# A nanobody against the β-strands of a Fulvivirga DUF6702 protein

An isoleucine lies between a tyrosine and an aspartate on one β-strand of the target, a DUF6702 family protein from Fulvivirga, placing a branched hydrocarbon among polar and charged neighbours.

The target sequence was: MYSLLTIFALSFFTLVASSANTYHAIYISVTEIELHHSELSTVSIKIFSDDLKAAIQNFSGKSTTEPDATFIDQNKEAVSSYINKYFQLSLNNKKVTLEYIDHTLEGDAYFINFGFRMNAPISPLSIKAEYLMELFPTQQNVVKINFENEQRFLKFDSSTDTQSVNFD

The binder, a 120-residue nanobody, began as: EVQLVESGGGLVQAGGSLRLSCAASGFTISNHMTYWYRQAPGKEREWVAAISSEGNTFYADSVKGRFTISRDNSKNTVYLQMNSLKPEDTAVYYCNVQVRRFLGGNKHYWGQGTQVTVSS

Predicted structure:
Amino acid sequence: MYSLLTIFALSFFTLVASSANTYHAIYISVTEIELHHSELSTVSIKIFSDDLKAAIQNFSGKSTTEPDATFIDQNKEAVSSYINKYFQLSLNNKKVTLEYIDHTLEGDAYFINFGFRMNAPISPLSIKAEYLMELFPTQQNVVKINFENEQRFLKFDSSTDTQSVNFD
Amino acid sequence: EVQLVESGGGLVQAGGSLRLSCAASGFTISNHMTYWYRQAPGKEREWVAAISSEGNTFYADSVKGRFTISRDNSKNTVYLQMNSLKPEDTAVYYCNVQVRRFLGGNKHYWGQGTQVTVSS
Repeated sequence: MYSLLTIFALSFFTLVASSANTYHAIYISVTEIELHHSELSTVSIKIFSDDLKAAIQNFSGKSTTEPDATFIDQNKEAVSSYINKYFQLSLNNKKVTLEYIDHTLEGDAYFINFGFRMNAPISPLSIKAEYLMELFPTQQNVVKINFENEQRFLKFDSSTDTQSVNFD
Repeated sequence: EVQLVESGGGLVQAGGSLRLSCAASGFTISNHMTYWYRQAPGKEREWVAAISSEGNTFYADSVKGRFTISRDNSKNTVYLQMNSLKPEDTAVYYCNVQVRRFLGGNKHYWGQGTQVTVSS
């Protein structure tokens, strides 16, 4: 008869191994946009740390450090420039510049916040979310847009151009 | 388990000052983006100020130069120092924290609000 400690240890080891395999099989990023009239609007980008390191190294042409909690602080301008180049947001045909706010590292992913301000009108909202696609042919970028009581979901891949939504 | 409690509101004459507090329990407030909002009777809620986890601050144009957002990590509390108060600043002031999650989307937690009344 196996002890409860032995059974628990085997289950824990199996779970850890499964998580490691999942890391290598997924090329996805999730971005959440919160739109607010005449307020601070936000873009929250959730991106794997190894993928961001690879992107910033390619974008800057410079070797970068390991993707730990200090990486974005050490590469803040390159990260901001990279995101503004490969994530383009326009409101009523006016291009938005995203301003870095903060970030956290949780597990193997960065959560990076950017801010911008907007005035009415906001439609059409046009998005081009191409980040990581210059490196990873199977990358998918999912964008969730929140405005008042409305939500929209968009998916971008290498075959996708600019997508637009209108809010009534 | 997550709670935000605003305090420090009250009645003040125009030109006066108040300091609002937002005390957090059930999480570490400095790990998240914190906002102050306000809502006057019959009006939509409007954003006032924000402080990031790194301490960067942002202000609505209507309060810039008069209001200061700050944080004391040892007390798990965010403050709004309001100077040069005007009658149009009269509102219920709300604290809000944006908790970021990889799945399930970002979530906002709200306090119950504290009343600020500015008289002539």

Residues were numbered sequentially along each chain, not by an antibody scheme. All structures were predicted, and every binding outcome was computed from their interfaces rather than measured. Each design was made from, and compared with, the best one so far, called the working design.

## The CDR2 loop

After Ser52→Gly and Phe58→Leu in the binder's CDR2, the first design was predicted to bind more loosely. The replacements removed a hydroxyl and an aromatic ring. Neither this design nor the starting nanobody could be placed reliably on the target, so contacts offered no explanation.

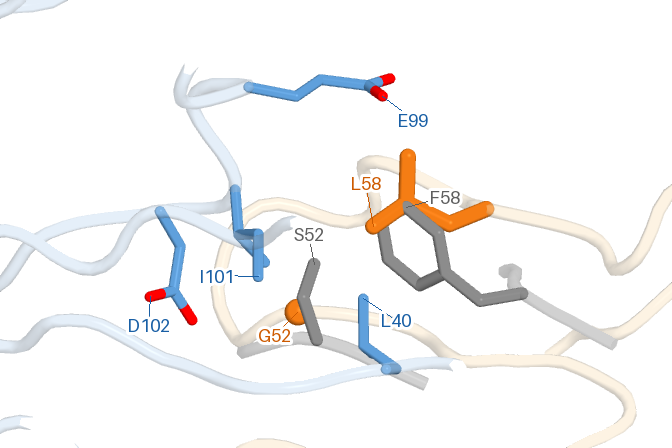
Binder Ser52→Gly and Phe58→Leu near target Leu40, Glu99, Ile101 and Asp102, with old side chains gray, new ones orange and target residues blue. Each close-up shows one of several predicted models, with close polar atoms joined by dashes; the description keeps to bonds found in a majority of the models.

The prediction for Ser53→Arg was that binding went down. A small polar side chain became long and positively charged, but its position against the target was uncertain.

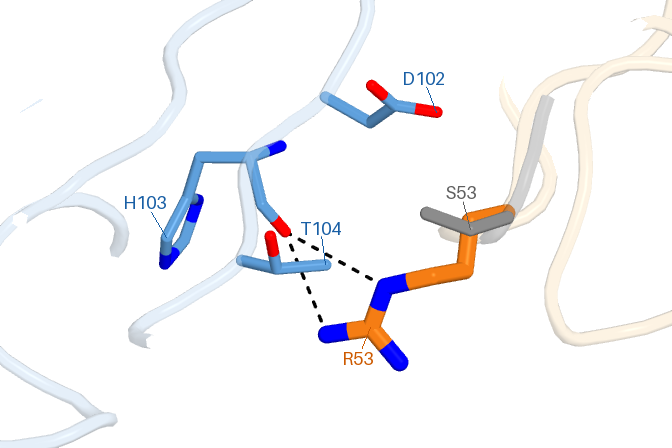
Binder Ser53→Arg with target Asp102, His103 and Thr104.

As for Ser52→Gly alone, modelled binding suffered. Glycine allows a backbone more freedom, although without a dependable pose the loss could not be traced to this.

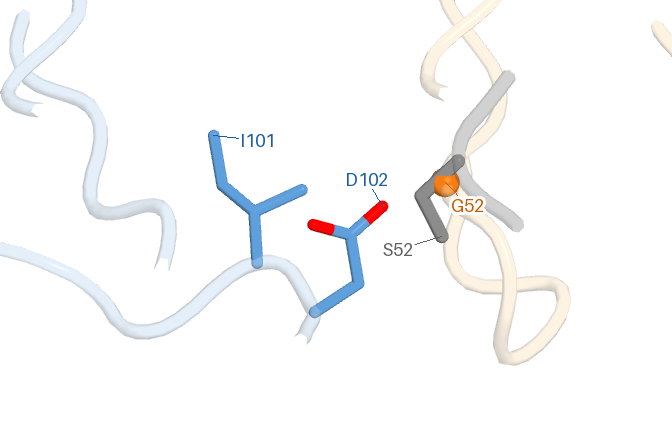
Binder Ser52→Gly with target Ile101 and Asp102.

After Glu54→Gln, the binder was expected to hold less tightly. The amide removed a negative charge at nearly constant size, and the binding geometry remained unresolved.

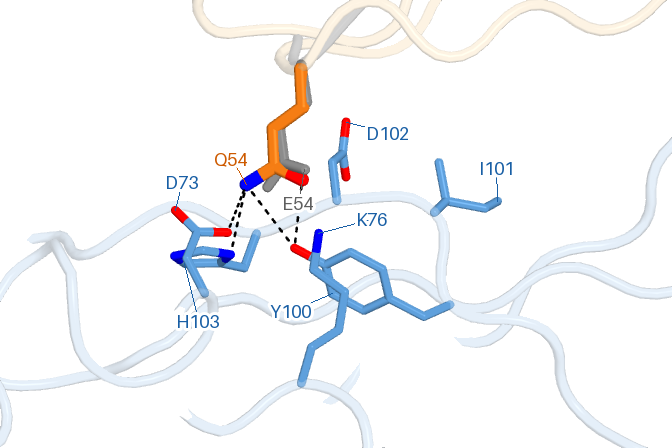
Binder Glu54→Gln with target Asp73, Lys76 and Tyr100 to His103.

## CDR1 and its neighbouring loops

For Met33→Asn in CDR1 with Phe58→Lys in CDR2, the prediction was weaker binding. Both exchanged a hydrophobic side chain for a polar one, but no trustworthy pose emerged, and their effects could not be separated.

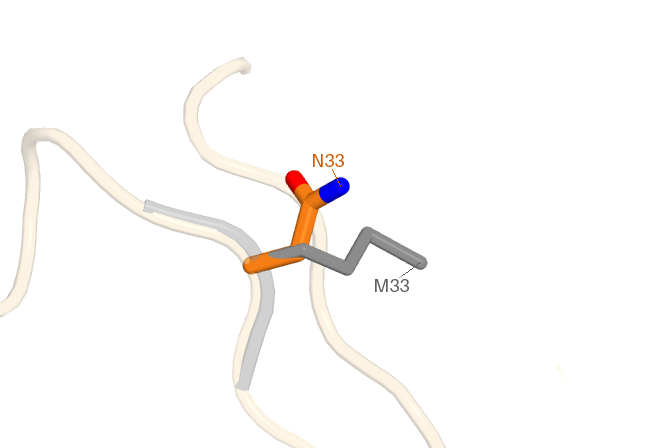
Binder Met33→Asn, with the old binder laid onto the new pose and no target residue near enough to draw.

With Met33→Phe, Tyr59→Pro and Asn106→Lys, one in each CDR, computed binding suffered. The design combined a new ring, a backbone constraint and a positive charge, again without interpretable contacts.

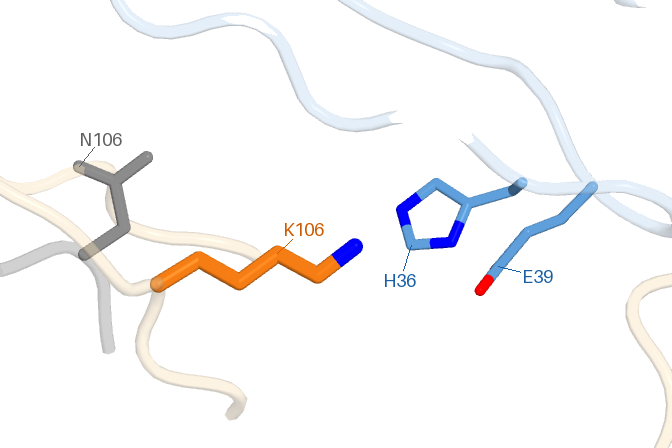
Binder Asn106→Lys near target His36 and Glu39, with the old binder laid onto the new pose.

After Phe58→Leu alone, the nanobody was predicted to bind more loosely. Leucine kept this CDR2 position hydrophobic while shrinking it, but the placement was too uncertain to suggest a cause.

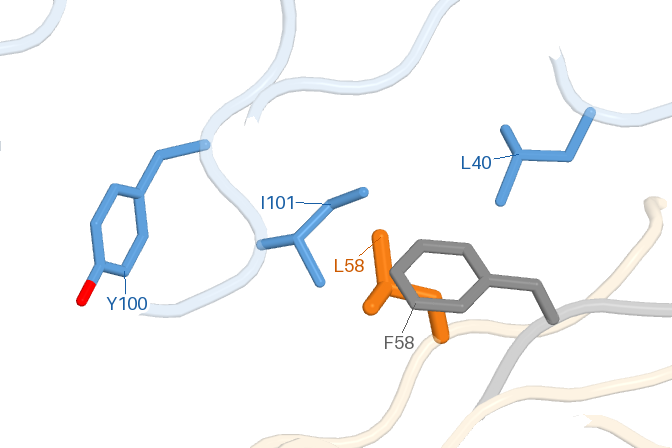
Binder Phe58→Leu with target Leu40, Tyr100 and Ile101.

## Around binder position 100 in CDR3

The computed verdict on Arg100→Thr was that binding fell. Exchanging the long cation for a short polar side chain brought no settled pose, and the starting sequence remained the working design.

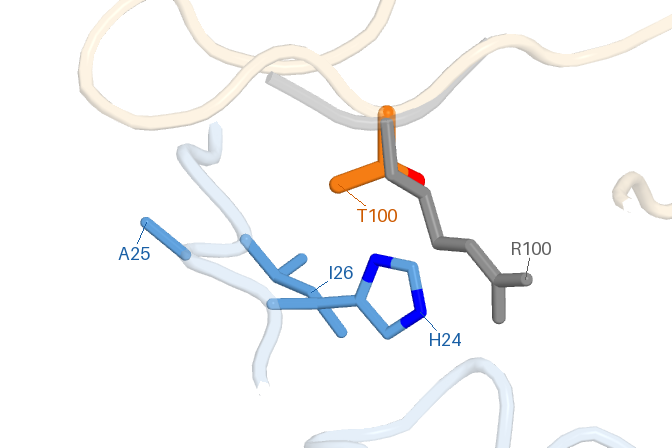
Binder Arg100→Thr near target His24, Ala25 and Ile26, with the old binder laid onto the new pose.

As for Tyr35→Met in CDR1 with Arg100→Phe and Gly104→Ala in CDR3, predicted binding improved greatly. The nanobody now adopted a well-defined pose, with its Phe100 resting against target Thr42, Ile101 and Asn113. Neither Met35 nor Ala104 of the binder touched the target consistently. The ring plausibly suited this uncharged patch better than arginine or threonine, offering a broad nonpolar face, but no design isolated its contribution. All three replacements entered the working design.

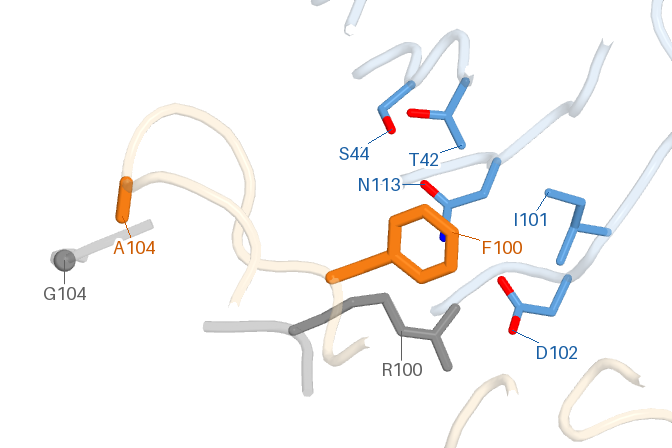
Binder Arg100→Phe and Gly104→Ala near target Thr42, Ile101 and Asn113, with the old binder laid onto the new pose.

After Met33→Val, Phe100→His and Leu103→Asp, the binder was expected to bind far more loosely. In the working design, Met33 lay against target Leu40 and Ile101, and Phe100 covered the patch beside them. Binder Leu103 met target Val30 and Glu32, and its backbone was hydrogen-bonded to the latter. The new design had no reliable pose. Reduced hydrophobic surface and an aspartate near target Glu32 were both plausible causes, and none of the replacements was kept.

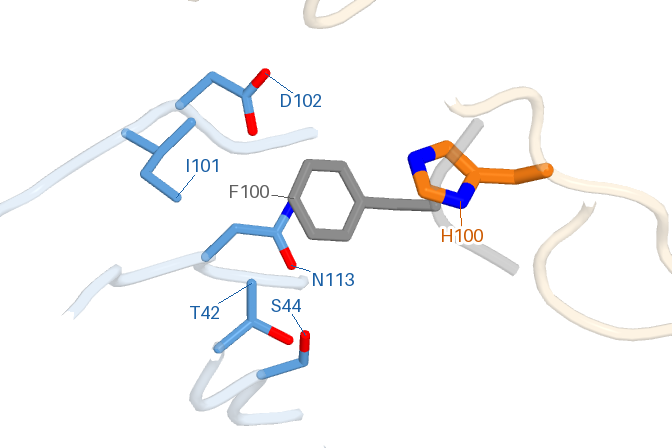
Binder Phe100→His near target Thr42, Ile101 and Asn113, with the variant laid onto the earlier design's pose.

## CDR2 and the target strand around Ile101

For Asn56→Phe, the prediction was a steep drop in binding. Binder Asn56 had formed a hydrogen bond to the backbone of target Ile101, and with phenylalanine the pose became uncertain. The ring could not supply that bond and may also have been too bulky so close to the strand. Asparagine was retained.

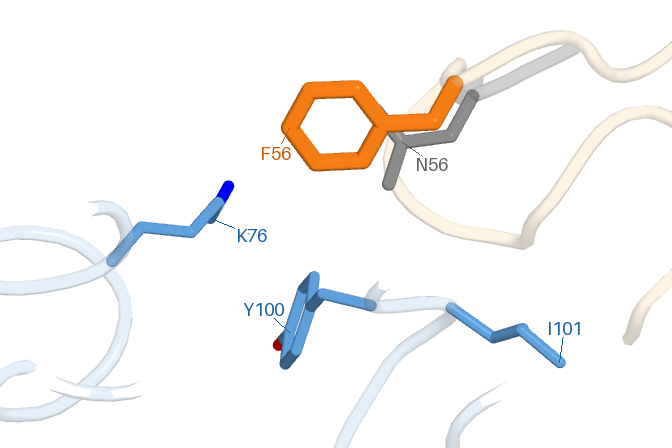
Binder Asn56→Phe with target Lys76, Tyr100 and Ile101.

With Phe58→Trp, Tyr59→Thr and Leu103→Ile, modelled binding suffered severely. Binder Phe58 had leaned on target Glu99 and Ile101, Tyr59 had only grazed target Arg117, and Leu103 had engaged target Val30 and Glu32. No dependable pose survived. The larger ring may have crowded the strand, or β-branching at position 103 may have disturbed the backbone hydrogen bond, but neither could be singled out. The working design was unchanged.

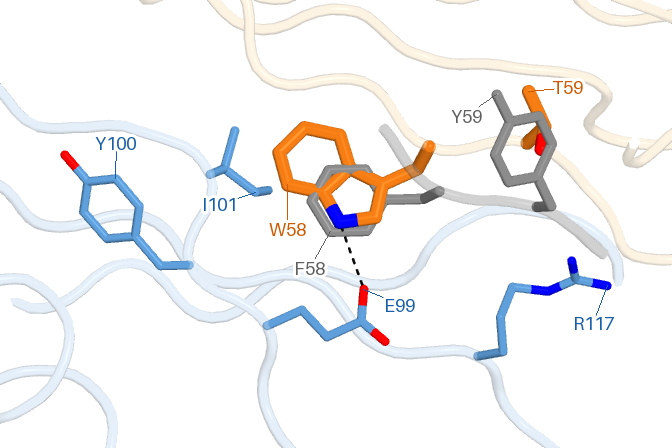
Binder Phe58→Trp and Tyr59→Thr with target Glu99, Tyr100, Ile101 and Arg117.

After Phe58→Leu, the binder was predicted to bind more tightly. Leucine met target Glu99 and Ile101 as phenylalanine had, while binder Asn56 gained contact with target Tyr100. The smaller side chain perhaps let the loop settle against the strand. The same replacement had been unfavourable in the starting nanobody, suggesting that its value depended on an already established pose. Leu58 was carried forward.

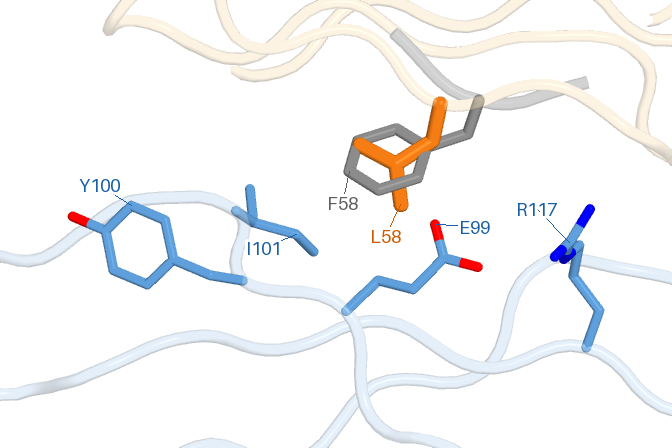
Binder Phe58→Leu with target Glu99, Tyr100, Ile101 and Arg117.

The computed verdict on Ser53→Arg was that binding stayed about level. Serine had hydrogen-bonded to target Asp102, whereas arginine bonded to the backbone of target His103. The exchange apparently brought no net benefit, and serine stayed.

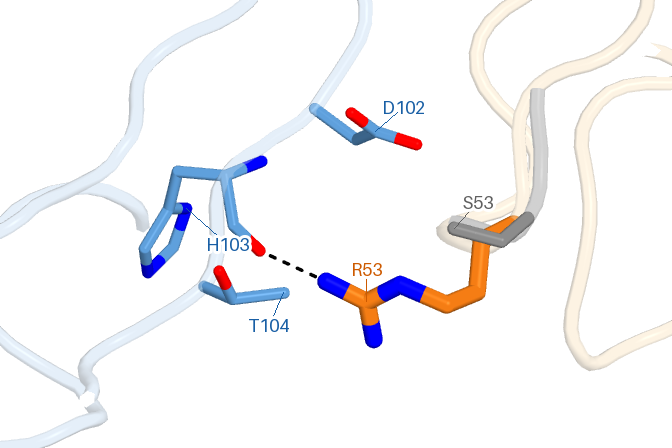
Binder Ser53→Arg with target Asp102, His103 and Thr104.

As for Ser52→Gly with Glu54→Gln, predicted binding improved. Binder Ser52 had contacted target Ile101 and hydrogen-bonded to its backbone, whereas glycine only brushed Ile101 and Asp102. Binder Glu54 had formed a salt bridge with target Lys76 but also lay near the like charge of target Asp73. Glutamine gave up the bridge, kept hydrogen bonds to target Tyr100 and the His103 backbone, and nestled against target Asp73, Asp102 and His103.

Nearby, binder Ser53 gained packing and a backbone hydrogen bond with target Asp102, and binder Asn56 bonded to the backbone of target Tyr100. Further away, binder Met33 lost target Leu40, and framework Trp47 lost its backbone bond to target Ser38 and its contact with target Glu39. Relieved repulsion and a more pliable loop may have outweighed these losses. Each replacement had been tried alone only in the starting nanobody, unfavourably, so neither could take sole credit. Both were kept.

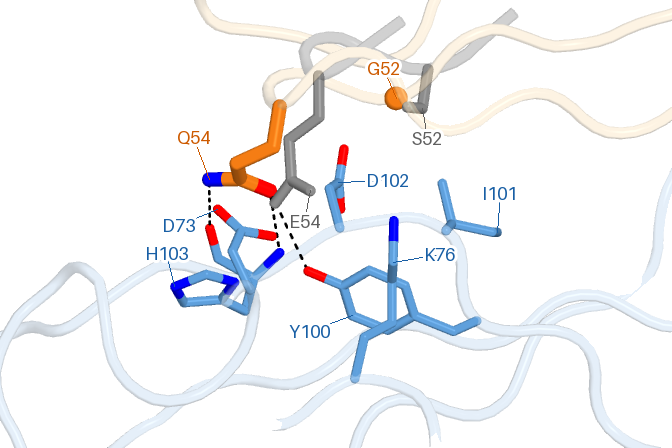
Binder Ser52→Gly and Glu54→Gln with target Asp73, Lys76 and Tyr100 to His103.

## The whole interface

The best design carried Tyr35→Met, Ser52→Gly, Glu54→Gln, Phe58→Leu, Arg100→Phe and Gly104→Ala. Its interface was modelled with confidence, and it was predicted to bind far better than the starting nanobody.

Its sequence was: EVQLVESGGGLVQAGGSLRLSCAASGFTISNHMTMWYRQAPGKEREWVAAIGSQGNTLYADSVKGRFTISRDNSKNTVYLQMNSLKPEDTAVYYCNVQVFRFLAGNKHYWGQGTQVTVSS

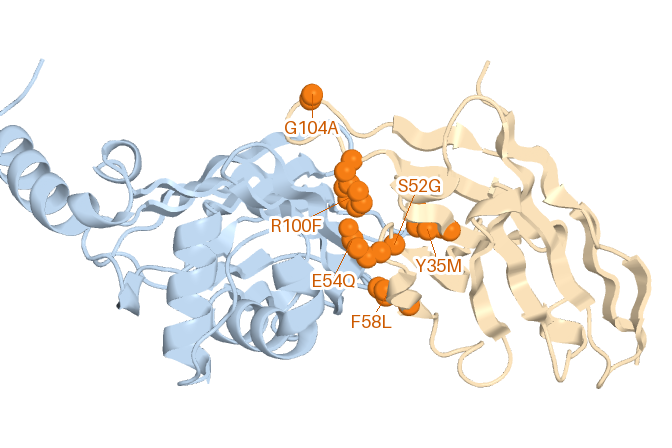
The final complex, with the target pale blue, the binder pale orange and side chains that differ from the start as orange spheres.

The predictions favoured hydrophobic side chains spread across the target's strands. Binder Met33 and Leu58 covered target Ile101, while binder Met35 and framework Tyr37 and Trp47 gathered around target Leu40. In CDR3, the Phe100 ring lay on target Thr42 and Asn113, and the Phe102 ring spanned target Val30, Glu32, Ser44, Lys46 and Phe111. Binder Leu103 added packing and a backbone hydrogen bond at target Glu32.

Along the target strand from Tyr100 to His103, the predictions favoured neutral hydrogen-bonding partners in CDR2: asparagine at 56, glutamine at 54 together with glycine at 52, and serine at 53, where arginine offered no gain. They disfavoured phenylalanine at 56, as well as combinations that trimmed or polarised the hydrophobic side chains at 33, 100 and 103, or joined Trp58 with Thr59 and Ile103. The gains in CDR2 appeared only after the set of replacements that included Phe100 had given the nanobody a defined pose.